Mutating a minibinder against a Bacteroidota DUF3109 family protein

Target, a DUF3109 family protein from Bacteroidota: MILVGNAVISDDIKEQFFVCDLEKCKGACCVEGDAGAPLEDEETQIIEEIYPIVKDYITQEGRDAVERQGTWVIDKDGDKGTPTIGDNRECAYALYDEKGILKCGIEQAYLDGKIAYKKPISCHLYPIRVKKYDDFEALNYDRWDICSAACVLGSKLGVPIYKFLKDALIRKFGEDWYAELVEEIEGGESKEEIKIG

Starting binder, 91 residues: SYAGLSPEEFRRRMRERAGGDEFLGMTDEDFLRALPNIAASERRLVAELEAARRAGASEAEVRRLERLVRQLRLLYLVFRVALQIYREFQQ

Computed backbone of the complex, before any changes:
Amino acid sequence: MILVGNAVISDDIKEQFFVCDLEKCKGACCVEGDAGAPLEDEETQIIEEIYPIVKDYITQEGRDAVERQGTWVIDKDGDKGTPTIGDNRECAYALYDEKGILKCGIEQAYLDGKIAYKKPISCHLYPIRVKKYDDFEALNYDRWDICSAACVLGSKLGVPIYKFLKDALIRKFGEDWYAELVEEIEGGESKEEIKIG
Amino acid sequence: SYAGLSPEEFRRRMRERAGGDEFLGMTDEDFLRALPNIAASERRLVAELEAARRAGASEAEVRRLERLVRQLRLLYLVFRVALQIYREFQQ
């Protein structure tokens, strides 16, 4: 495990390779979750404010889900997240292009210059999944069969997950934190052993 | 034993909560000893950091010791959560 600031980071984030390849994955990483996208406290108000614009970018099923549940929800574990469509647990903010490739309706509105918010930080960090505890955060690698092509491309290009997701990690934790992460991964110096046993 | 969990299920829950595989190779005895040992190591490093400051150690040496202290404090919190998960599955 890697320890930086208040984050515990899986060695998979150092060791595994990942580059998003939408042509091979068909955007399924936004659909294959069993719940909506996790939201930070600050993101709930933002999503409420942008919804009048974003609603034009999503499906009718997505609009119906938002209008039934709200622009964000509290899940059974008490965590904040985006609403989902029906039993398949697809995110209400999902958008499909003419080729059937899944995209984020929030991100599309951002790319069109309509809003200043790119997408939920949890979606920006994918395949890194963050679990928040009272005193620290745990960063894990979320392995999905459908994203195996991203691992192949990442290995081909020599791009580890922590480099692919540099901008998302900086957005979440800051530049100084990311610089420390890089030093912990790439420093190469022997570190003092922490006596555990 | 791990509170009735298989070793595989314990490792899965630890990956979910603590973010790494290296952690999962530990025994129940390791959890019971780890928290006192981490706490003792933290106290020793805090004393070393204070001594380095009094001696006028370089800014780089002070920052190195401060980082090690932060890492031990974080490791203690991670092991507390691990032990809590372990106890939850013994009931």
């Amino acid at each position: 495990m890697i320890l930086v600031g208040n984050a515990v980071i899986s060695d998979d984030i150092k060791e595994q390779f990942f580059v998003c390849d939408l042509e091979k994955c068909k955007g399924a990483c936004c659909v294959e979750g069993d719940a909506g996208a996790p939201l930070e406290d600050e993101e709930t108000q933002i999503i409420e404010e942008i919804y009048p614009i974003v609603k034009d970018y999503i499906t009718q099923e997505g609009r119906d889900a938002v209008e039934r549940q709200g622009t964000w929800v509290i899940d059974k574990d008490g965590d904040k997240g985006t609403p989902t469509i029906g039993d398949n647990r697809e995110c209400a903010y999902a958008l499909y292009d003419e080729k059937g490739i899944l995209k984020c309706g929030i991100e599309q509105a951002y790319l069109d210059g309509k809003i200043a918010y790119k997408k939920p930080i949890s979606c920006h960090l994918y395949p890194i999944r963050v679990k928040k505890y009272d005193d620290f955060e745990a960063l894990n690698y979320d392995r999905w069969d459908i994203c195996s092509a991203a691992c192949v491309l990442g290995s081909k290009l020599g791009v580890p997950i922590y480099k692919f997701l540099k901008d998302a990690l900086i957005r979440k934790f800051g530049e100084d934190w990311y610089a420390e992460l890089v030093e912990e991964i790439e420093g190469g110096e022997s570190k003092e052993e922490i006596k555990i046993g | 034993s791990y509170a009735g969990l298989s070793p595989e299920e314990f490792r899965r829950r630890m990956r979910e909560r603590a973010g790494g595989d290296e952690f999962l190779g530990m025994t129940d005895e390791d959890f019971l000893r780890a928290l006192p040992n981490i706490a003792a190591s933290e106290r020793r490093l805090v004393a070393e950091l204070e001594a380095a400051r009094r001696a006028g150690a370089s800014e780089a040496e002070v920052r190195r010791l401060e980082r090690l202290v932060r890492q031990l404090r974080l490791l203690y919190l991670v092991f507390r959560v691990a032990l809590q998960i372990y106890r939850e599955f013994q009931q």

The site on the target combines its N-terminal stretch (Met1, Leu3, Val8), a strand region (Lys131, Tyr133, Phe136, Asn140) and its C-terminal tail (Ile194, Lys195, Ile196). Much of this is hydrophobic, but it also includes the acidic Asp11, Asp135, Glu180 and Glu184. The binder starts with most of its contacts on helix 3. All structures here, and all gains, losses and ties, are computed rather than measured.

Round 1 changes the binder's glutamate 16 to aspartate and leucine 74 to glycine, and is predicted to be severely damaging. No reliable bound arrangement emerges. In the starting design, Glu16 only grazes the target, while Leu74 on helix 3 nestles against target Leu3, Asn6, Val8 and Phe136. Glycine removes that side chain and tends to destabilize helices, making it the likelier culprit, though the mutations are not separated.

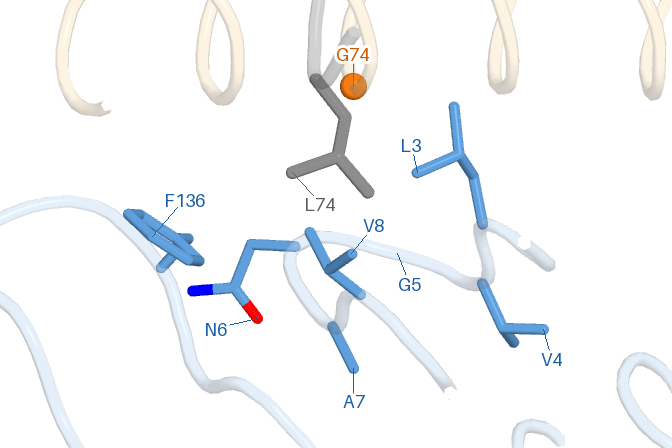
Leucine 74 to glycine, with the old side chain gray, the new residue orange, and target residues including Leu3, Val8 and Phe136 blue. These views use one predicted model apiece and draw its polar contacts as dashes; the discussion ignores those that don't recur across predictions.

Round 2, alanine 18 to leucine on helix 1, is expected to enhance affinity and becomes the baseline. Alanine scarcely reaches target Tyr133, whereas leucine lies against both Tyr133 and Phe136, whose rings suit a nonpolar partner. The binder also shifts, adding a salt bridge from its Arg15 to target Asp12 and a hydrogen bond from its Gly19 backbone to target Asn140, so the benefit may be partly indirect.

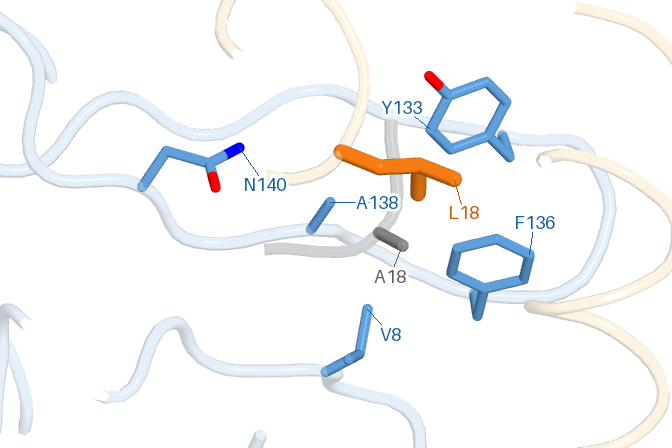
Alanine 18 to leucine, beside target Tyr133 and Phe136.

In round 3, glycine 19 to glutamine is predicted to be damaging and is dropped. This loop residue trades its backbone hydrogen bond to target Asn140 for contact with Ala138. Binder Arg15 loses its salt bridge and Leu18 leaves target Phe136, suggesting that a side chain here disturbs the surrounding fit.

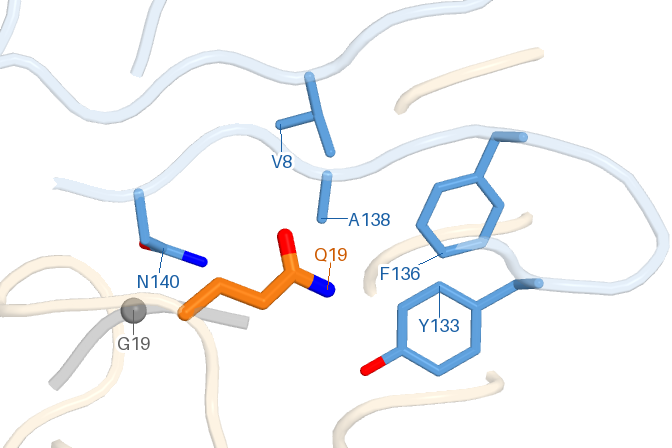
Glycine 19 to glutamine, near target Ala138 and Asn140.

Round 4 pairs glutamate 22 to serine with valine 78 to tryptophan. Expected affinity falls sharply, so the baseline stays. Binder Glu22 touches target Met1 but sits near the like-charged Asp11, while binder Val78 fits against target Val8 and Phe136. Tryptophan may be too bulky there, but without a credible model of the variant complex, neither mutation can be singled out.

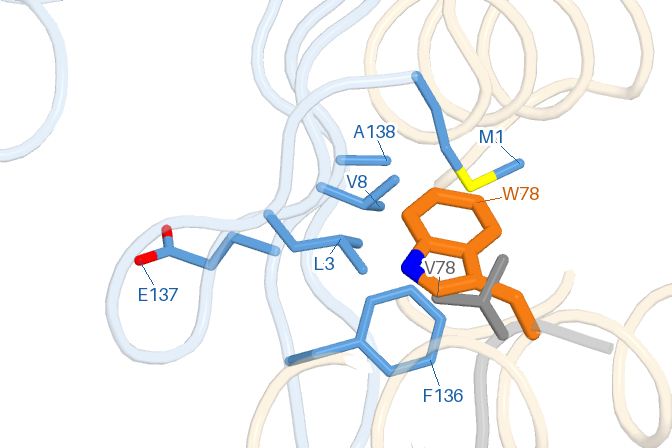
Valine 78 to tryptophan, overlaid on the earlier pose near target Val8 and Phe136.

Round 5, arginine 17 to isoleucine plus isoleucine 85 to glutamate, is predicted to be advantageous, and both are kept. Position 17 exchanges a backbone hydrogen bond to target Tyr133 for nonpolar contact with it. Position 85 goes from brushing that tyrosine to no lasting contact, plausibly a comfortable setting for a charge. Meanwhile, binder Leu18 moves from the aromatic pair to target Met1, and binder Gly19 switches its hydrogen bond from target Asn140 to Asp11. Either mutation could be responsible.

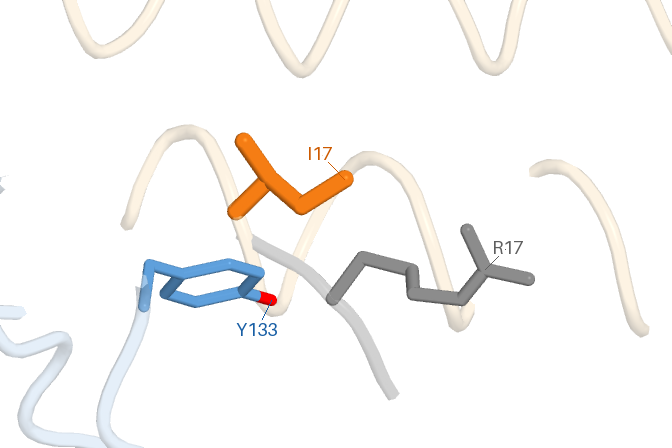
Arginine 17 to isoleucine at target Tyr133, with the old binder overlaid on the new pose.

Round 6 tries leucine 74 to lysine and arginine 80 to alanine. The pair is expected to reduce affinity greatly and is discarded, with no dependable pose to inspect. Lysine would put a charge into the largely nonpolar patch around target Leu3 and Phe136, and alanine cannot keep the arginine's salt bridge to target Asp135. Both could hurt.

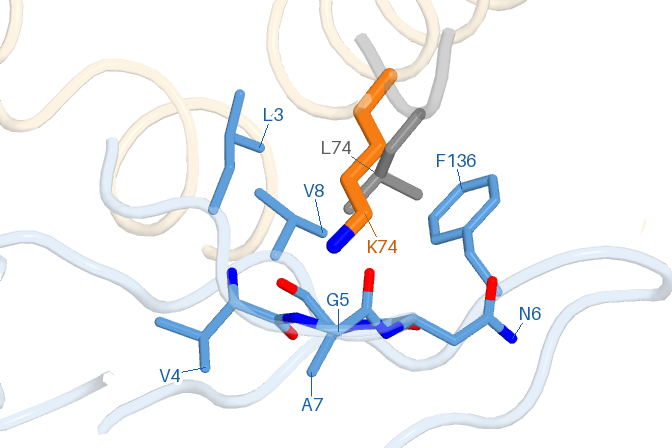
Leucine 74 to lysine, overlaid on the earlier pose near target Leu3, Asn6 and Phe136.

Round 7 returns leucine 18 to alanine and changes leucine 72 to alanine. This is predicted to be advantageous and sets a new baseline. Ala72 still contacts target Ile194, while Ala18 only skims Met1, where leucine had rested. Binder Glu16 gains contact with target Lys131, and the Gly19 backbone now bonds to target Ser10 and Asn140 instead of Asp11. Perhaps leucine 18 stopped being useful once it left the aromatic pair, although the change at 72 could also explain the gain.

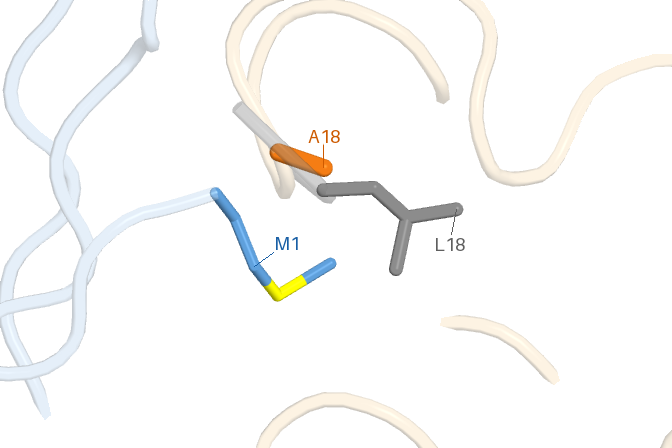
Leucine 18 to alanine, beside target Met1.

For round 8, arginine 70 to tyrosine with leucine 74 to lysine, the prediction is severe damage, and neither is kept. The binder has no convincing placement. Tyrosine would forfeit the salt bridge to target Glu180, and lysine again replaces the leucine seated against target Leu3 and Phe136. The repetition casts suspicion on position 74.

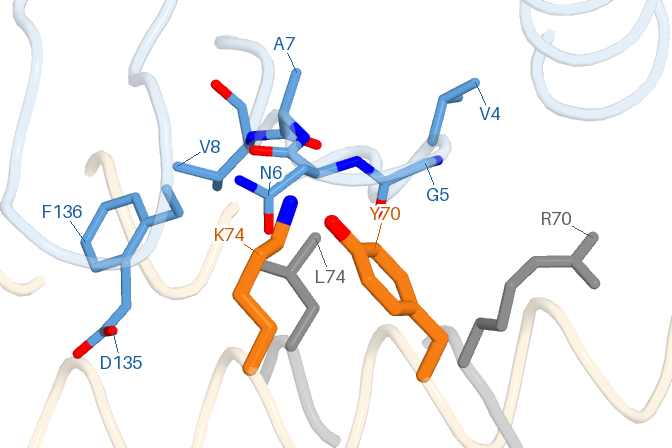
Arginine 70 to tyrosine and leucine 74 to lysine, overlaid on the earlier pose near target Asn6, Val8 and Phe136.

Round 9, isoleucine 17 to tyrosine, is expected to reduce affinity, so isoleucine stays. Both side chains contact target Tyr133, but with tyrosine, binder Gly19 loses its bonds to target Ser10 and Asn140. The larger ring may nudge the neighboring loop out of position.

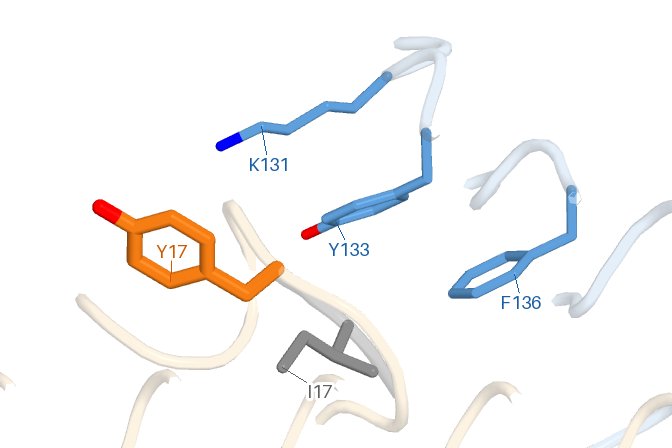
Isoleucine 17 to tyrosine, near target Lys131, Tyr133 and Phe136.

Round 10 combines serine 41 to glutamate with leucine 75 to valine, which is predicted to be damaging and is set aside. Ser41 on helix 2 touches target Ile194 and hydrogen bonds to the Lys195 backbone, whereas glutamate hardly engages either. Val75 keeps leucine's partners, target Leu3 and Ile196. Binder Ala34 and Asn37 also lose interactions with target Ile196, suggesting a looser hold on the tail's end despite new contacts around Glu192.

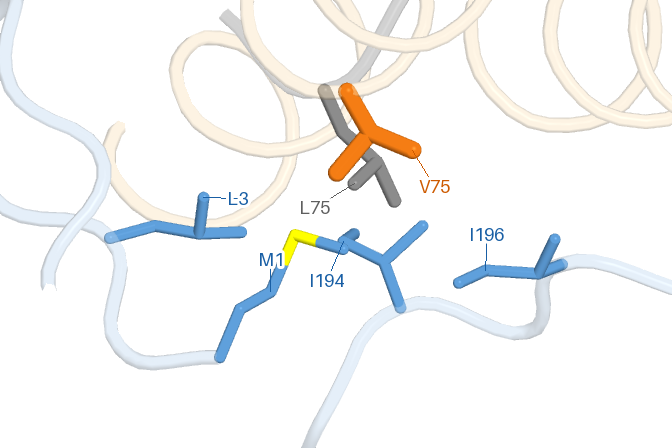
Leucine 75 to valine, among target Met1, Leu3, Ile194 and Ile196.

In round 11, glutamate 16 to phenylalanine and glutamine 71 to lysine are together expected to reduce affinity, leaving the baseline unchanged. Phenylalanine gives up the salt bridge to target Lys131. Lysine forms one with target Glu184, but lacks glutamine's hydrogen bond to the target Leu3 backbone. The new charge pair apparently does not repay these losses.

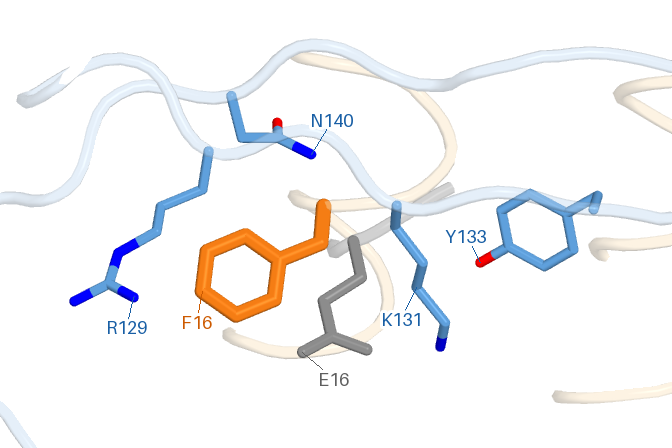
Glutamate 16 to phenylalanine, near target Lys131, Tyr133 and Asn140.

Round 12, arginine 70 to aspartate with phenylalanine 79 to tryptophan, is predicted to be tolerated, but offers no gain and is not adopted. Tryptophan rests on target Ile196 as phenylalanine does, while aspartate loses the salt bridge to target Glu180. That bridge looks dispensable unless other changes compensate, which further implicates lysine 74 in round 8.

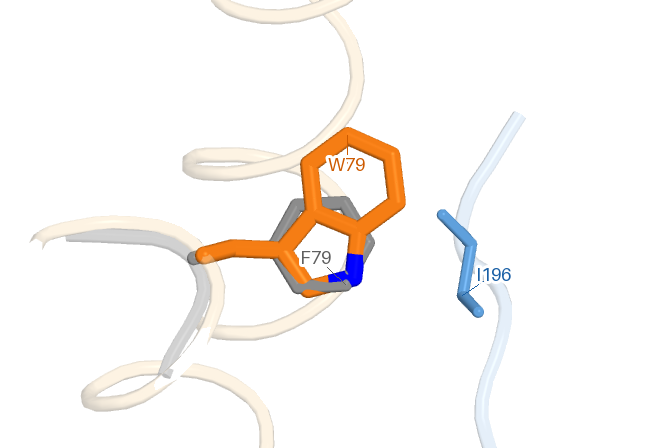
Phenylalanine 79 to tryptophan, beside target Ile196.

Round 13 changes valine 81 to methionine, with essentially no effect on expected affinity, and the baseline stands. Both residues lie against target Tyr133 and Phe136, so this spot seems to accept a longer nonpolar side chain without rewarding it.

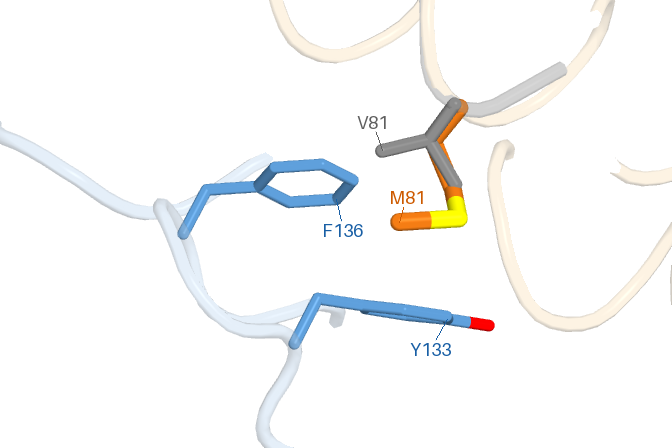
Valine 81 to methionine, beside target Tyr133 and Phe136.

Isoleucine 38 to lysine and leucine 45 to tyrosine, in round 14, are predicted to be neutral together and are not carried forward. Isoleucine contacts target Ile196 and bonds backbone to backbone with Lys195, while lysine hydrogen bonds to the target backbone from Lys195 through Gly197. Tyrosine meets target Ile194 more fully than leucine does. However, binder Ala34 and Asn37 release target Ile196, so gains and losses may cancel.

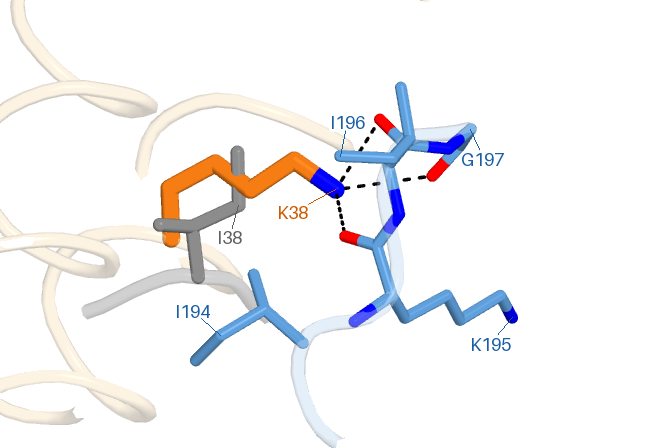
Isoleucine 38 to lysine, along target Ile194 through Gly197.

Round 15, glycine 19 to alanine plus phenylalanine 23 to histidine, is predicted to be damaging and is rejected. Alanine touches target Val8, Ile9 and Ser10 and still bonds to Ser10, but no longer to Asn140. The more polar histidine loses phenylalanine's contact with target Met1. Either could matter, though the result fits round 3's preference for glycine.

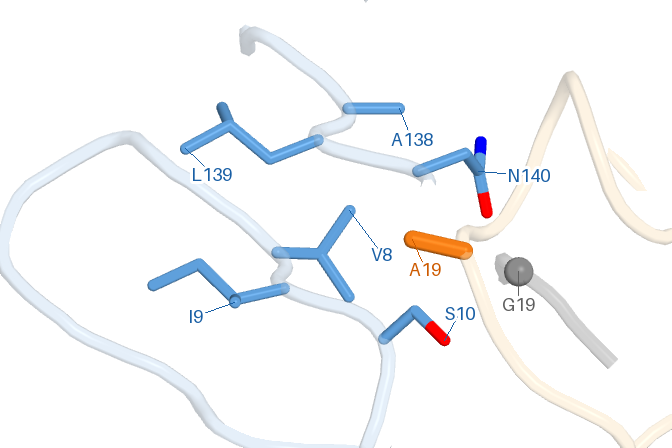
Glycine 19 to alanine, near target Val8, Ser10 and Asn140.

The best design overall comes from round 7. It carries arginine 17 to isoleucine, leucine 72 to alanine and isoleucine 85 to glutamate, and is predicted to be far better than the start, with a confidently modelled interface.

Its sequence: SYAGLSPEEFRRRMREIAGGDEFLGMTDEDFLRALPNIAASERRLVAELEAARRAGASEAEVRRLERLVRQARLLYLVFRVALQEYREFQQ

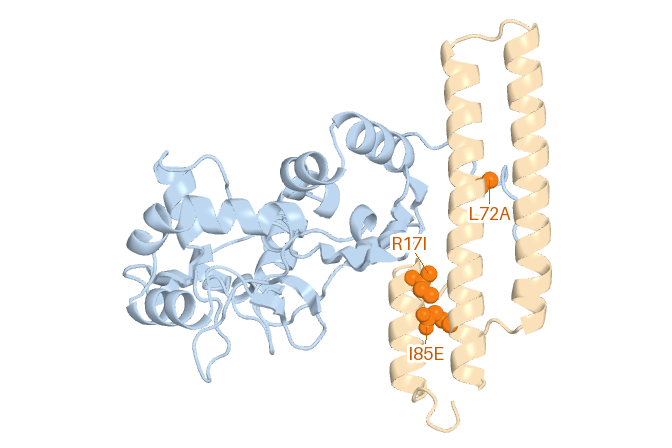
The final complex, with the target pale blue, the binder pale orange and side chains that differ from the start as orange spheres.

The predictions favor a nonpolar face on binder helix 3, where Leu74, Leu75, Val78 and Val81 cover target Leu3, Val8, Tyr133 and Phe136. Around it, they favor binder Ile17 against target Tyr133, and glycine at 19 so that the backbone can reach target Ser10 and Asn140. Paired mutations also suggest keeping an acid at 16 for target Lys131, phenylalanine at 23 for target Met1, and the neutral hydrogen bonders Ser41 and Gln71 for the target's backbone. Binder positions 38, 45, 70, 79 and 81 look more forgiving, and alanine suffices at 72. The changes to avoid are a side chain at 19, tyrosine at 17, probably great bulk at 78, and especially glycine or lysine at 74, although those two appear only alongside other mutations.